Mutating a nanobody against a cupin domain

The surface this nanobody covers is mostly loop, with a little helix and strand, and it mixes acidic side chains with hydrophobic ones. It belongs to our target, a cupin type-2 domain-containing protein.

Target sequence: MTYRKVNYEEVDQVSSAMHFLSDPLETEQVGVTIARCDPGWNSKPHDHTDNDHEEVYVLIEGAATVVIDDEPVEMTTGDALWIPPESSRQIRNGDDESAFVLVSAPSIGDENGDDGEWLLSGFAG

Starting nanobody: DVQLVESGGGLVQAGGSLRLSCAASGFTFSLYRMYWGRQAPGKGREWVSMITSSGSRTAYAKSVKGRFTISRDNAKNTLYLQMNNLKPEDTALYYCARFTGDDPYLFYWGQGTQVTVSS

Predicted structure:
């Protein structure tokens, strides 16, 4: 096996926008997500301090605002925004549909052996 | 409508073995990494094991490493957990989970199958 391919429409949509591709691609170092954002859609504000990964948001269709640490950043098609792990980020979509490619590193996931405990805290009941 | 149905639990003596199964439906099973988790009486849910979508990689909690083996059969839409050398502290409700995303952290859970290990 030398490569893997998936179309983002084959995976479930999460939070009404997100199509997570790392699982079907089984990536080890990068995360890739397609976000198709309906008019008026806002993502949940969050950061990645716990997993210490950087992200790049690339707007590939439409226009949107990305709020970084309470600062609105206006995005137009073709814009790319680098976001350090400690910054809060939120997509605030406008009146028209938009689409983003979200890229992150290092990959969120398992570790080999005992020091790499599973970092996804969603299992805590 | 994602559905995960666990089976194979029961009562077993310490040192014994059990094999759990999780039948998946309502989604394309082969595209998702899968987990086993457990919940002991009076404790929160804890992760036990993970397997990637193709089965190429696995991971285990320290408390079960070397004793438990996760596997999957993507043709049958089934996840497995082979549990060997069981200890009383392995007594718990065992459930499978599909990781959905990390924003926020979301899982679909089964109802679970009870494993009771007597001394």

All structures and binding effects here come from computation, not measurement. Residues are numbered sequentially along each chain, without an antibody numbering scheme.

The nanobody has three binding loops. At the start, CDR1 meets target Asp23, CDR2 gathers around target Glu26 and Glu28, and CDR3 lies against target Trp118 and Leu120. Each candidate is made from, and compared with, the best design so far, called the template.

Would F99R+D102E be expected to raise or lower binding? Prediction: raise it, most likely. In CDR3, Phe99 rests against target Leu120, whereas Arg99 forms a salt bridge with target Asp23. Asp102 has no steady partner, but the longer Glu102 reaches target Phe20. The pose also shifts, and neither mutation can take sole credit. Both enter the template.

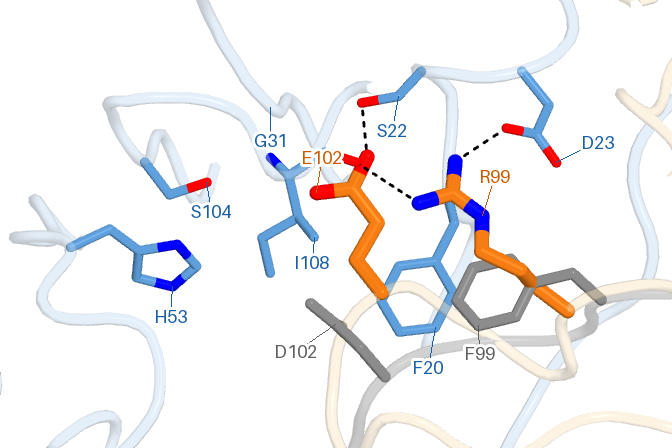
F99R+D102E, with old side chains in gray, new ones in orange, and target residues including Phe20 and Asp23 in blue. Throughout, dashed lines are the polar contacts of just the one model drawn; the description keeps to bonds found in a majority of the models.

Would the G101R candidate outcompete the template? Prediction: no, it would plausibly lose by a wide margin. Gly101 in CDR3 only grazes target Phe20, and with arginine the model finds no reliable pose. The loop may need glycine's small size or backbone freedom.

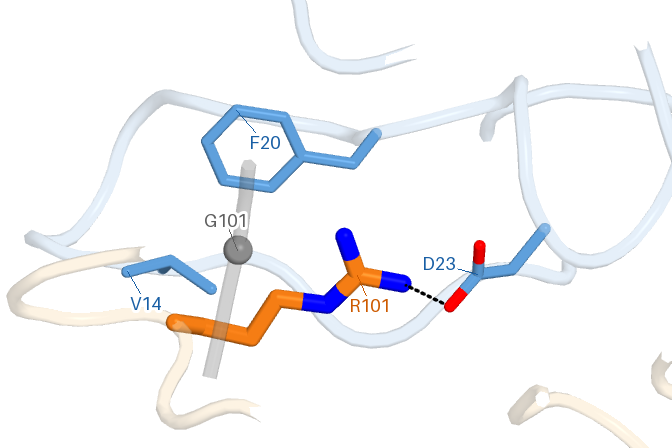
G101R beside target Val14, Phe20 and Asp23.

What's the binding verdict on G101L? Prediction: unfavorable, with much weaker binding. Leucine is uncharged, yet it too leaves the complex without a convincing arrangement. That suggests bulk or backbone shape matters more than charge at this spot near target Phe20.

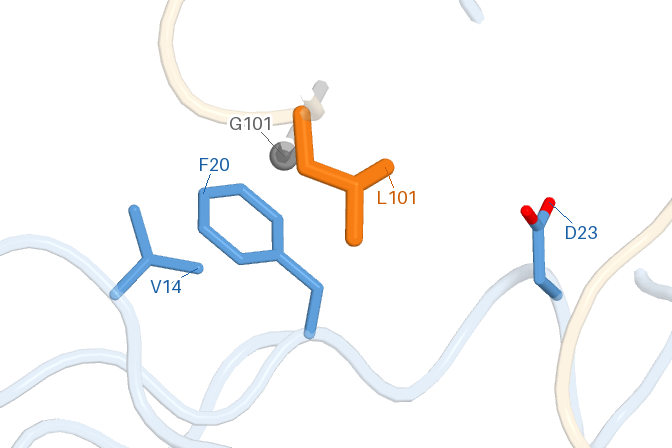
G101L beside target Val14, Phe20 and Asp23.

Should L31M+R99V raise or lower binding? Prediction: most likely lower it sharply. Leu31 in CDR1 nestles against target Glu10 and Pro24, while Arg99 pairs with target Asp23. The double mutant cannot be placed reliably. Valine cannot make that salt bridge, but the methionine may share the blame.

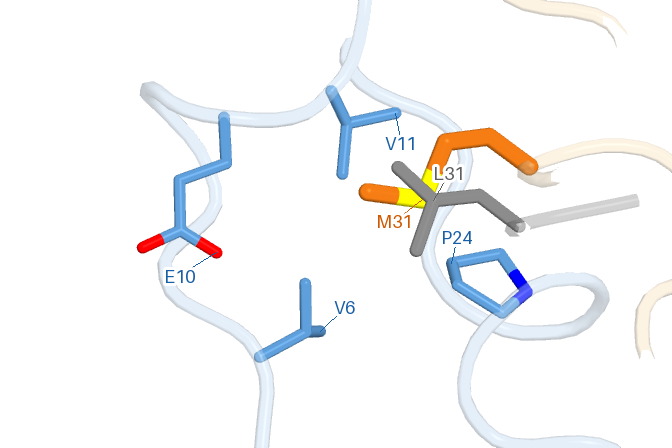
L31M, one of the pair, near target Glu10 and Pro24.

Would S54Y outcompete the template? Prediction: plausibly not; they look evenly matched. Ser54 in CDR2 hydrogen bonds to target Arg4 and Glu26. Tyrosine leans on both instead and keeps the backbone bond to Glu26. This packing, with new hydrogen bonds elsewhere, may offset what is lost. Serine stays.

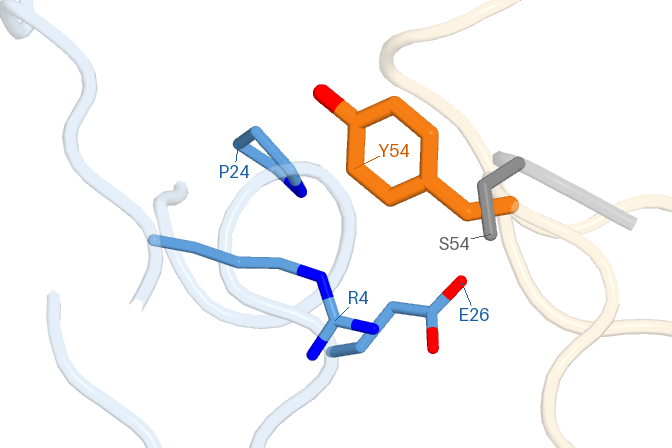
S54Y with target Arg4, Pro24 and Glu26.

What's the verdict on L31R+Y105Q? Prediction: unfavorable, with far weaker binding. In the template, Leu31 touches target Glu10 and Pro24, and Tyr105 in CDR3 lies against target Gly122. Making both more polar leaves no trustworthy pose, and this candidate cannot separate their effects.

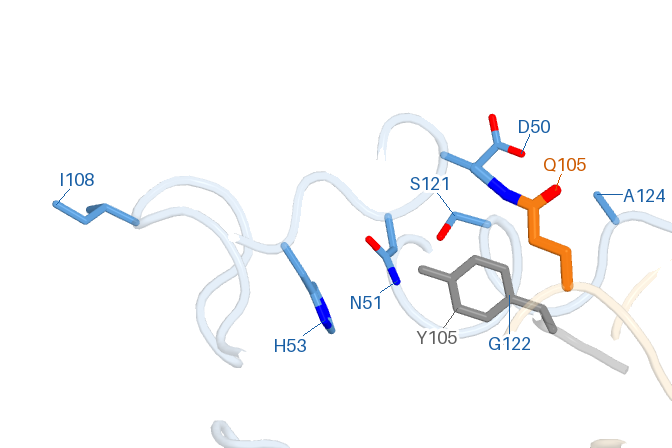
Y105Q, one of the pair, near target Ile108, Ser121 and Gly122.

Would Y105N be expected to raise or lower binding? Prediction: lower it greatly, most likely. With asparagine replacing the tyrosine that meets target Gly122, no dependable complex emerges. A short polar amide may suit this site poorly, though there are no new contacts to confirm it.

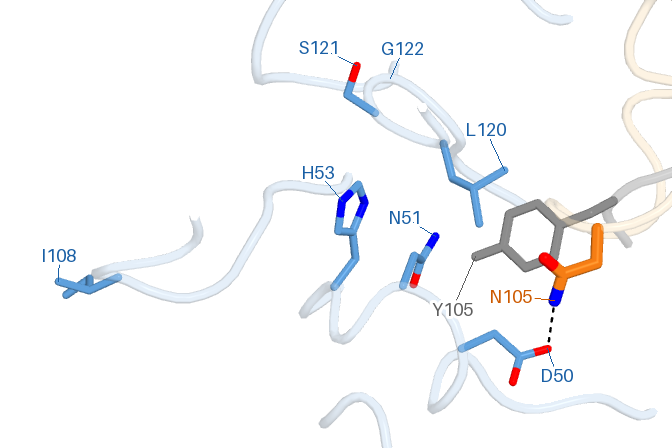
Y105N near target Leu120, Ser121 and Gly122.

Would F107A outcompete the template? Prediction: yes, plausibly it would. Phe107 in CDR3 sits against target Trp118 and Phe123, while alanine makes no steady contact. Binder Arg33 gains a backbone hydrogen bond to target Asp23, but binder Thr52 loses its bond to target Glu26, and binder Trp109 leaves target Phe123. These contacts do not explain the gain; perhaps the ring crowds the target's tail. Ala107 joins the template.

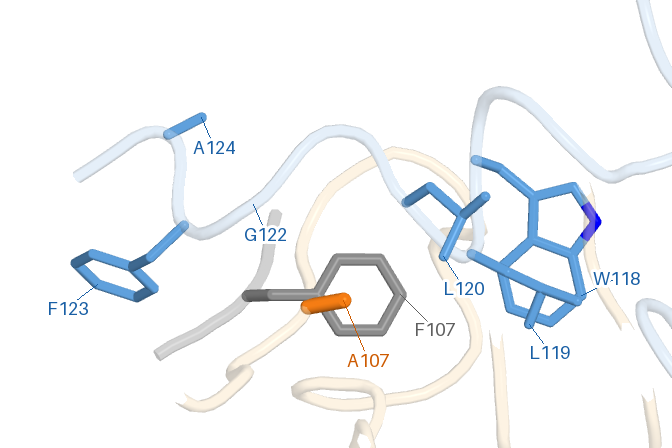
F107A among target Trp118, Leu120 and Phe123.

What's the binding verdict on R99Y? Prediction: unfavorable, with weaker binding. The salt bridge to target Asp23 disappears, and tyrosine only brushes that residue and target Leu119. This single change suggests that the positive charge at binder position 99 matters.

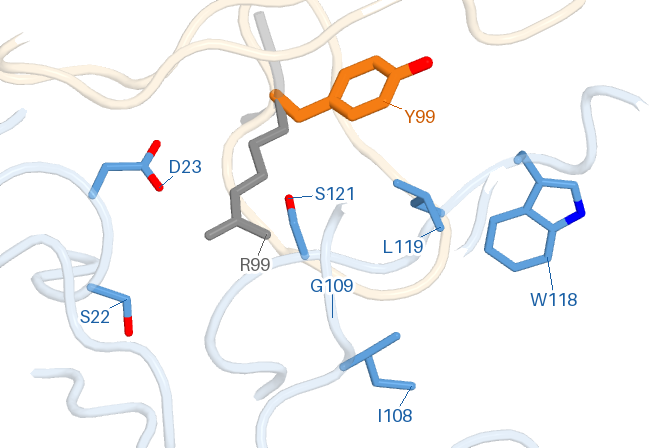
R99Y with target Asp23, Trp118 and Leu119.

Should F27Y+Y108E raise or lower binding? Prediction: lower it, most likely. Position 27 in CDR1 skims target Asp12 either way, and position 108 in CDR3 has no steady partner before or after. The cost seems indirect: despite new hydrogen bonds elsewhere, binder Arg98 loses its salt bridge to target Asp12, and binder Leu31 and Pro104 lose packing against target Glu10 and Ile108, respectively.

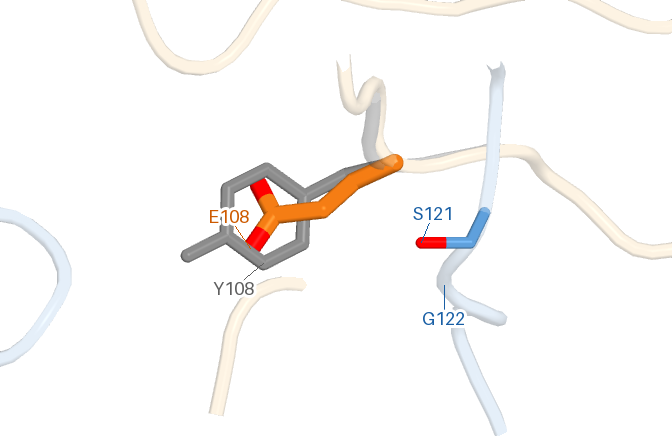
Y108E near target Ser121 and Gly122, with the old binder laid onto the new pose.

Would L31R alone outcompete the template? Prediction: no, it would plausibly lose badly. Arginine keeps leucine's contacts with target Glu10 and Pro24, and even adds a salt bridge and hydrogen bond to Glu10. However, binder Tyr32 and Arg98 both let go of target Asp12. A new charge pair can apparently cost more nearby than it earns.

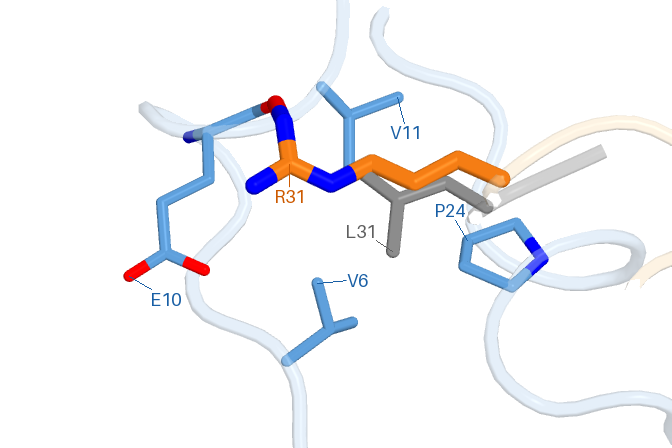
L31R beside target Glu10, Val11 and Pro24.

What's the verdict on R99H? Prediction: unfavorable, with reduced binding. Histidine, shorter and mostly neutral, gives up the bridge to target Asp23 for a glancing contact with target Leu120. Binder Arg33 also loses its bridge to target Asp110, and new CDR3 contacts elsewhere do not seem to compensate.

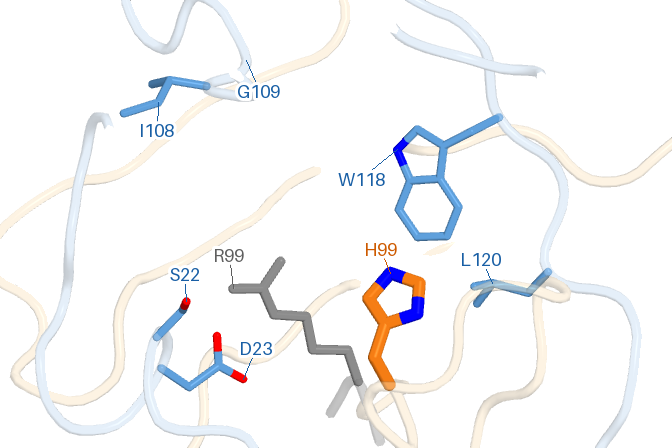
R99H with target Asp23, Trp118 and Leu120.

Would T52Y be expected to raise or lower binding? Prediction: neither; it would likely stay about the same. Thr52 in CDR2 rests on target Glu26, and tyrosine extends that contact to target Glu28. There seems to be room for a ring but little reward, so threonine stays.

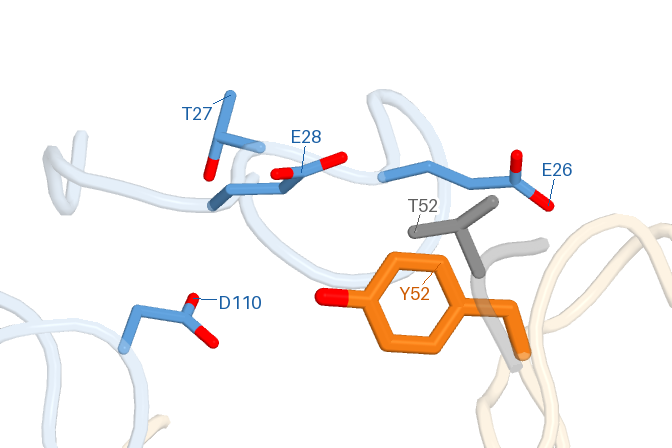
T52Y alongside target Glu26, Thr27 and Glu28.

Would S54D+G101A outcompete the template? Prediction: no, it would plausibly fall far behind. Ser54 bonds to target Arg4 and Glu26, Gly101 lies by target Phe20, and replacing both gives no credible pose. Aspartate may repel Glu26, or even alanine may be too large at position 101; neither is tested alone.

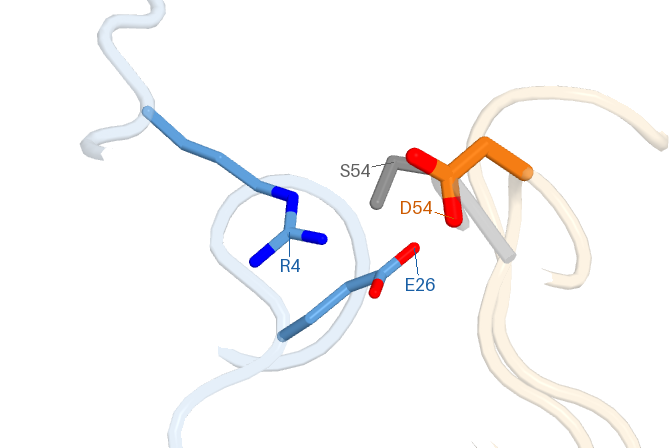
S54D, one of the pair, with target Arg4 and Glu26.

What's the binding verdict on T100I? Prediction: favorable, with stronger binding. Thr100 in CDR3 contacts target Phe123, whereas isoleucine settles against target Val14, a natural hydrophobic match. Binder Trp109 returns to target Phe123, and binder Tyr105 gains a backbone hydrogen bond with target Ser121, so the benefit may be spread out. Ile100 is carried forward.

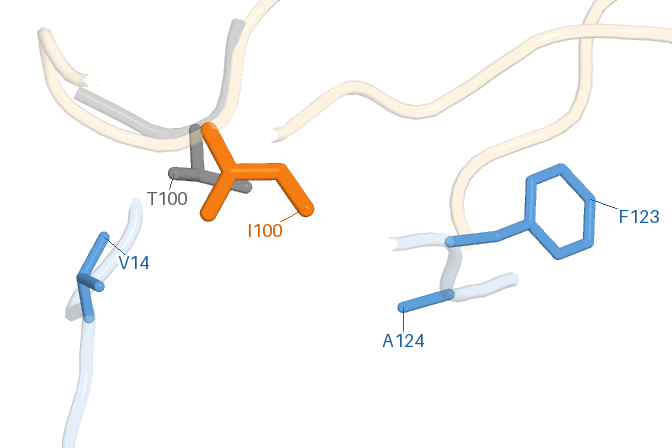
T100I with target Val14, Phe123 and Ala124.

Should S53E raise or lower binding? Prediction: most likely lower it steeply. Ser53 in CDR2 hydrogen bonds to target Glu26 and the backbone of target Asp23. With glutamate, the model cannot settle on a complex. Losing a small hydrogen bond donor and adding negative charge beside two acids is a likely cause.

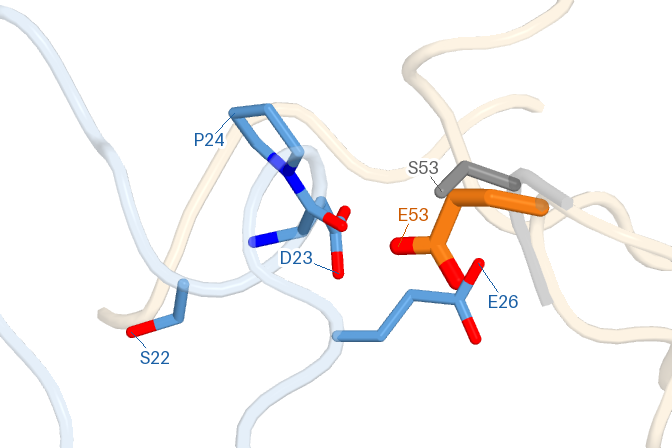
S53E facing target Asp23, Pro24 and Glu26.

Would Y105G outcompete the template? Prediction: plausibly not; the two look level. Glycine loses the packing against target Leu119 and the backbone bond to target Gly122, but keeps the backbone bonds to target Ser121. The ring seems dispensable here, so the Y105N result may reflect asparagine itself or the earlier template. Tyr105 stays.

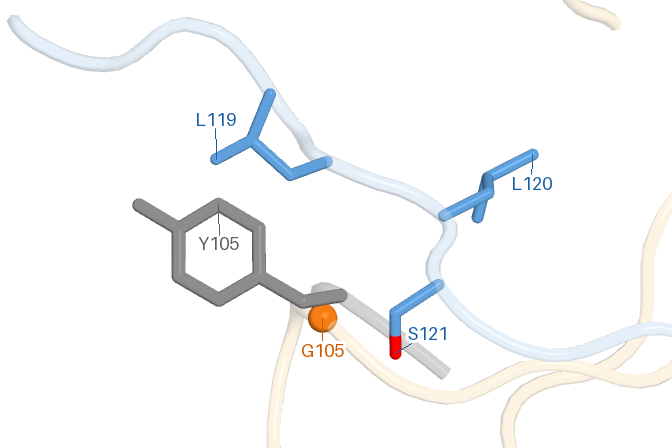
Y105G next to target Leu119, Leu120 and Ser121.

What's the verdict on E102R? Prediction: unfavorable, with weaker binding. Glu102 touches target Phe20 and hydrogen bonds to both the side chain and backbone of target Ser22. Arginine keeps Phe20 but trades Ser22 for a salt bridge to target Glu55 and a hydrogen bond to target Ser104, apparently a poor exchange.

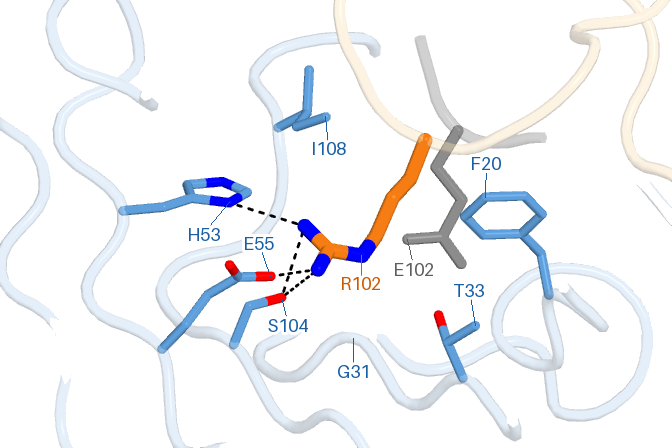
E102R among target Phe20, Glu55 and Ser104.

The best design of the series carries F99R+T100I+D102E+F107A. It is predicted to bind far better than the start, with moderate confidence in its modelled interface.

Final nanobody: DVQLVESGGGLVQAGGSLRLSCAASGFTFSLYRMYWGRQAPGKGREWVSMITSSGSRTAYAKSVKGRFTISRDNAKNTLYLQMNNLKPEDTALYYCARRIGEDPYLAYWGQGTQVTVSS

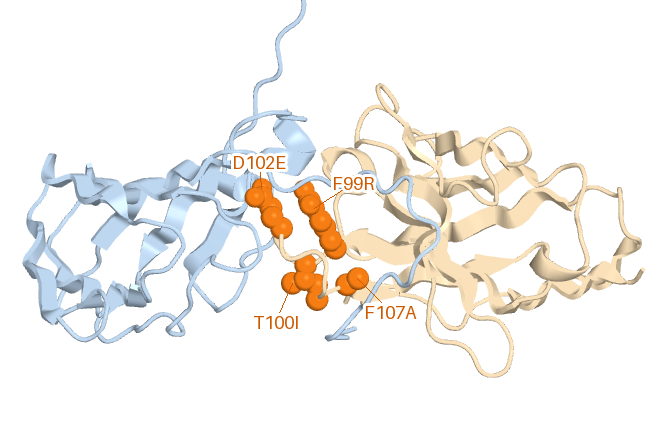
The final complex, with the target in pale blue, the binder in pale orange, and side chains that differ from the start as orange spheres.

So what does this target want from a binder? The predictions favor well-placed arginines facing its acids: binder Arg99 and Arg33 at target Asp23, binder Arg98 at target Asp12, and binder Arg57 at target Glu28, though only position 99 is varied directly. Around target Glu26 they favor neutral hydrogen bond donors, especially binder Ser53, while binder positions 52 and 54 tolerate tyrosine.

In the binder's CDR3, they favor hydrophobic Ile100 against target Val14, glycine at 101, Glu102 at target Phe20 and Ser22, and a small residue at 107. In the final model, that alanine touches target Leu120 and shares a backbone bond with target Gly122, while framework Trp47 and Trp109 meet the hydrophobic residues of the same target tail.

On the binder, the predictions argue against bulky residues at 101, glutamate at 53, asparagine at 105 and the loss of Arg99. They also discourage arginine in place of Leu31 or Glu102: even on this acidic surface, a new salt bridge can come with weaker predicted binding when existing contacts are lost.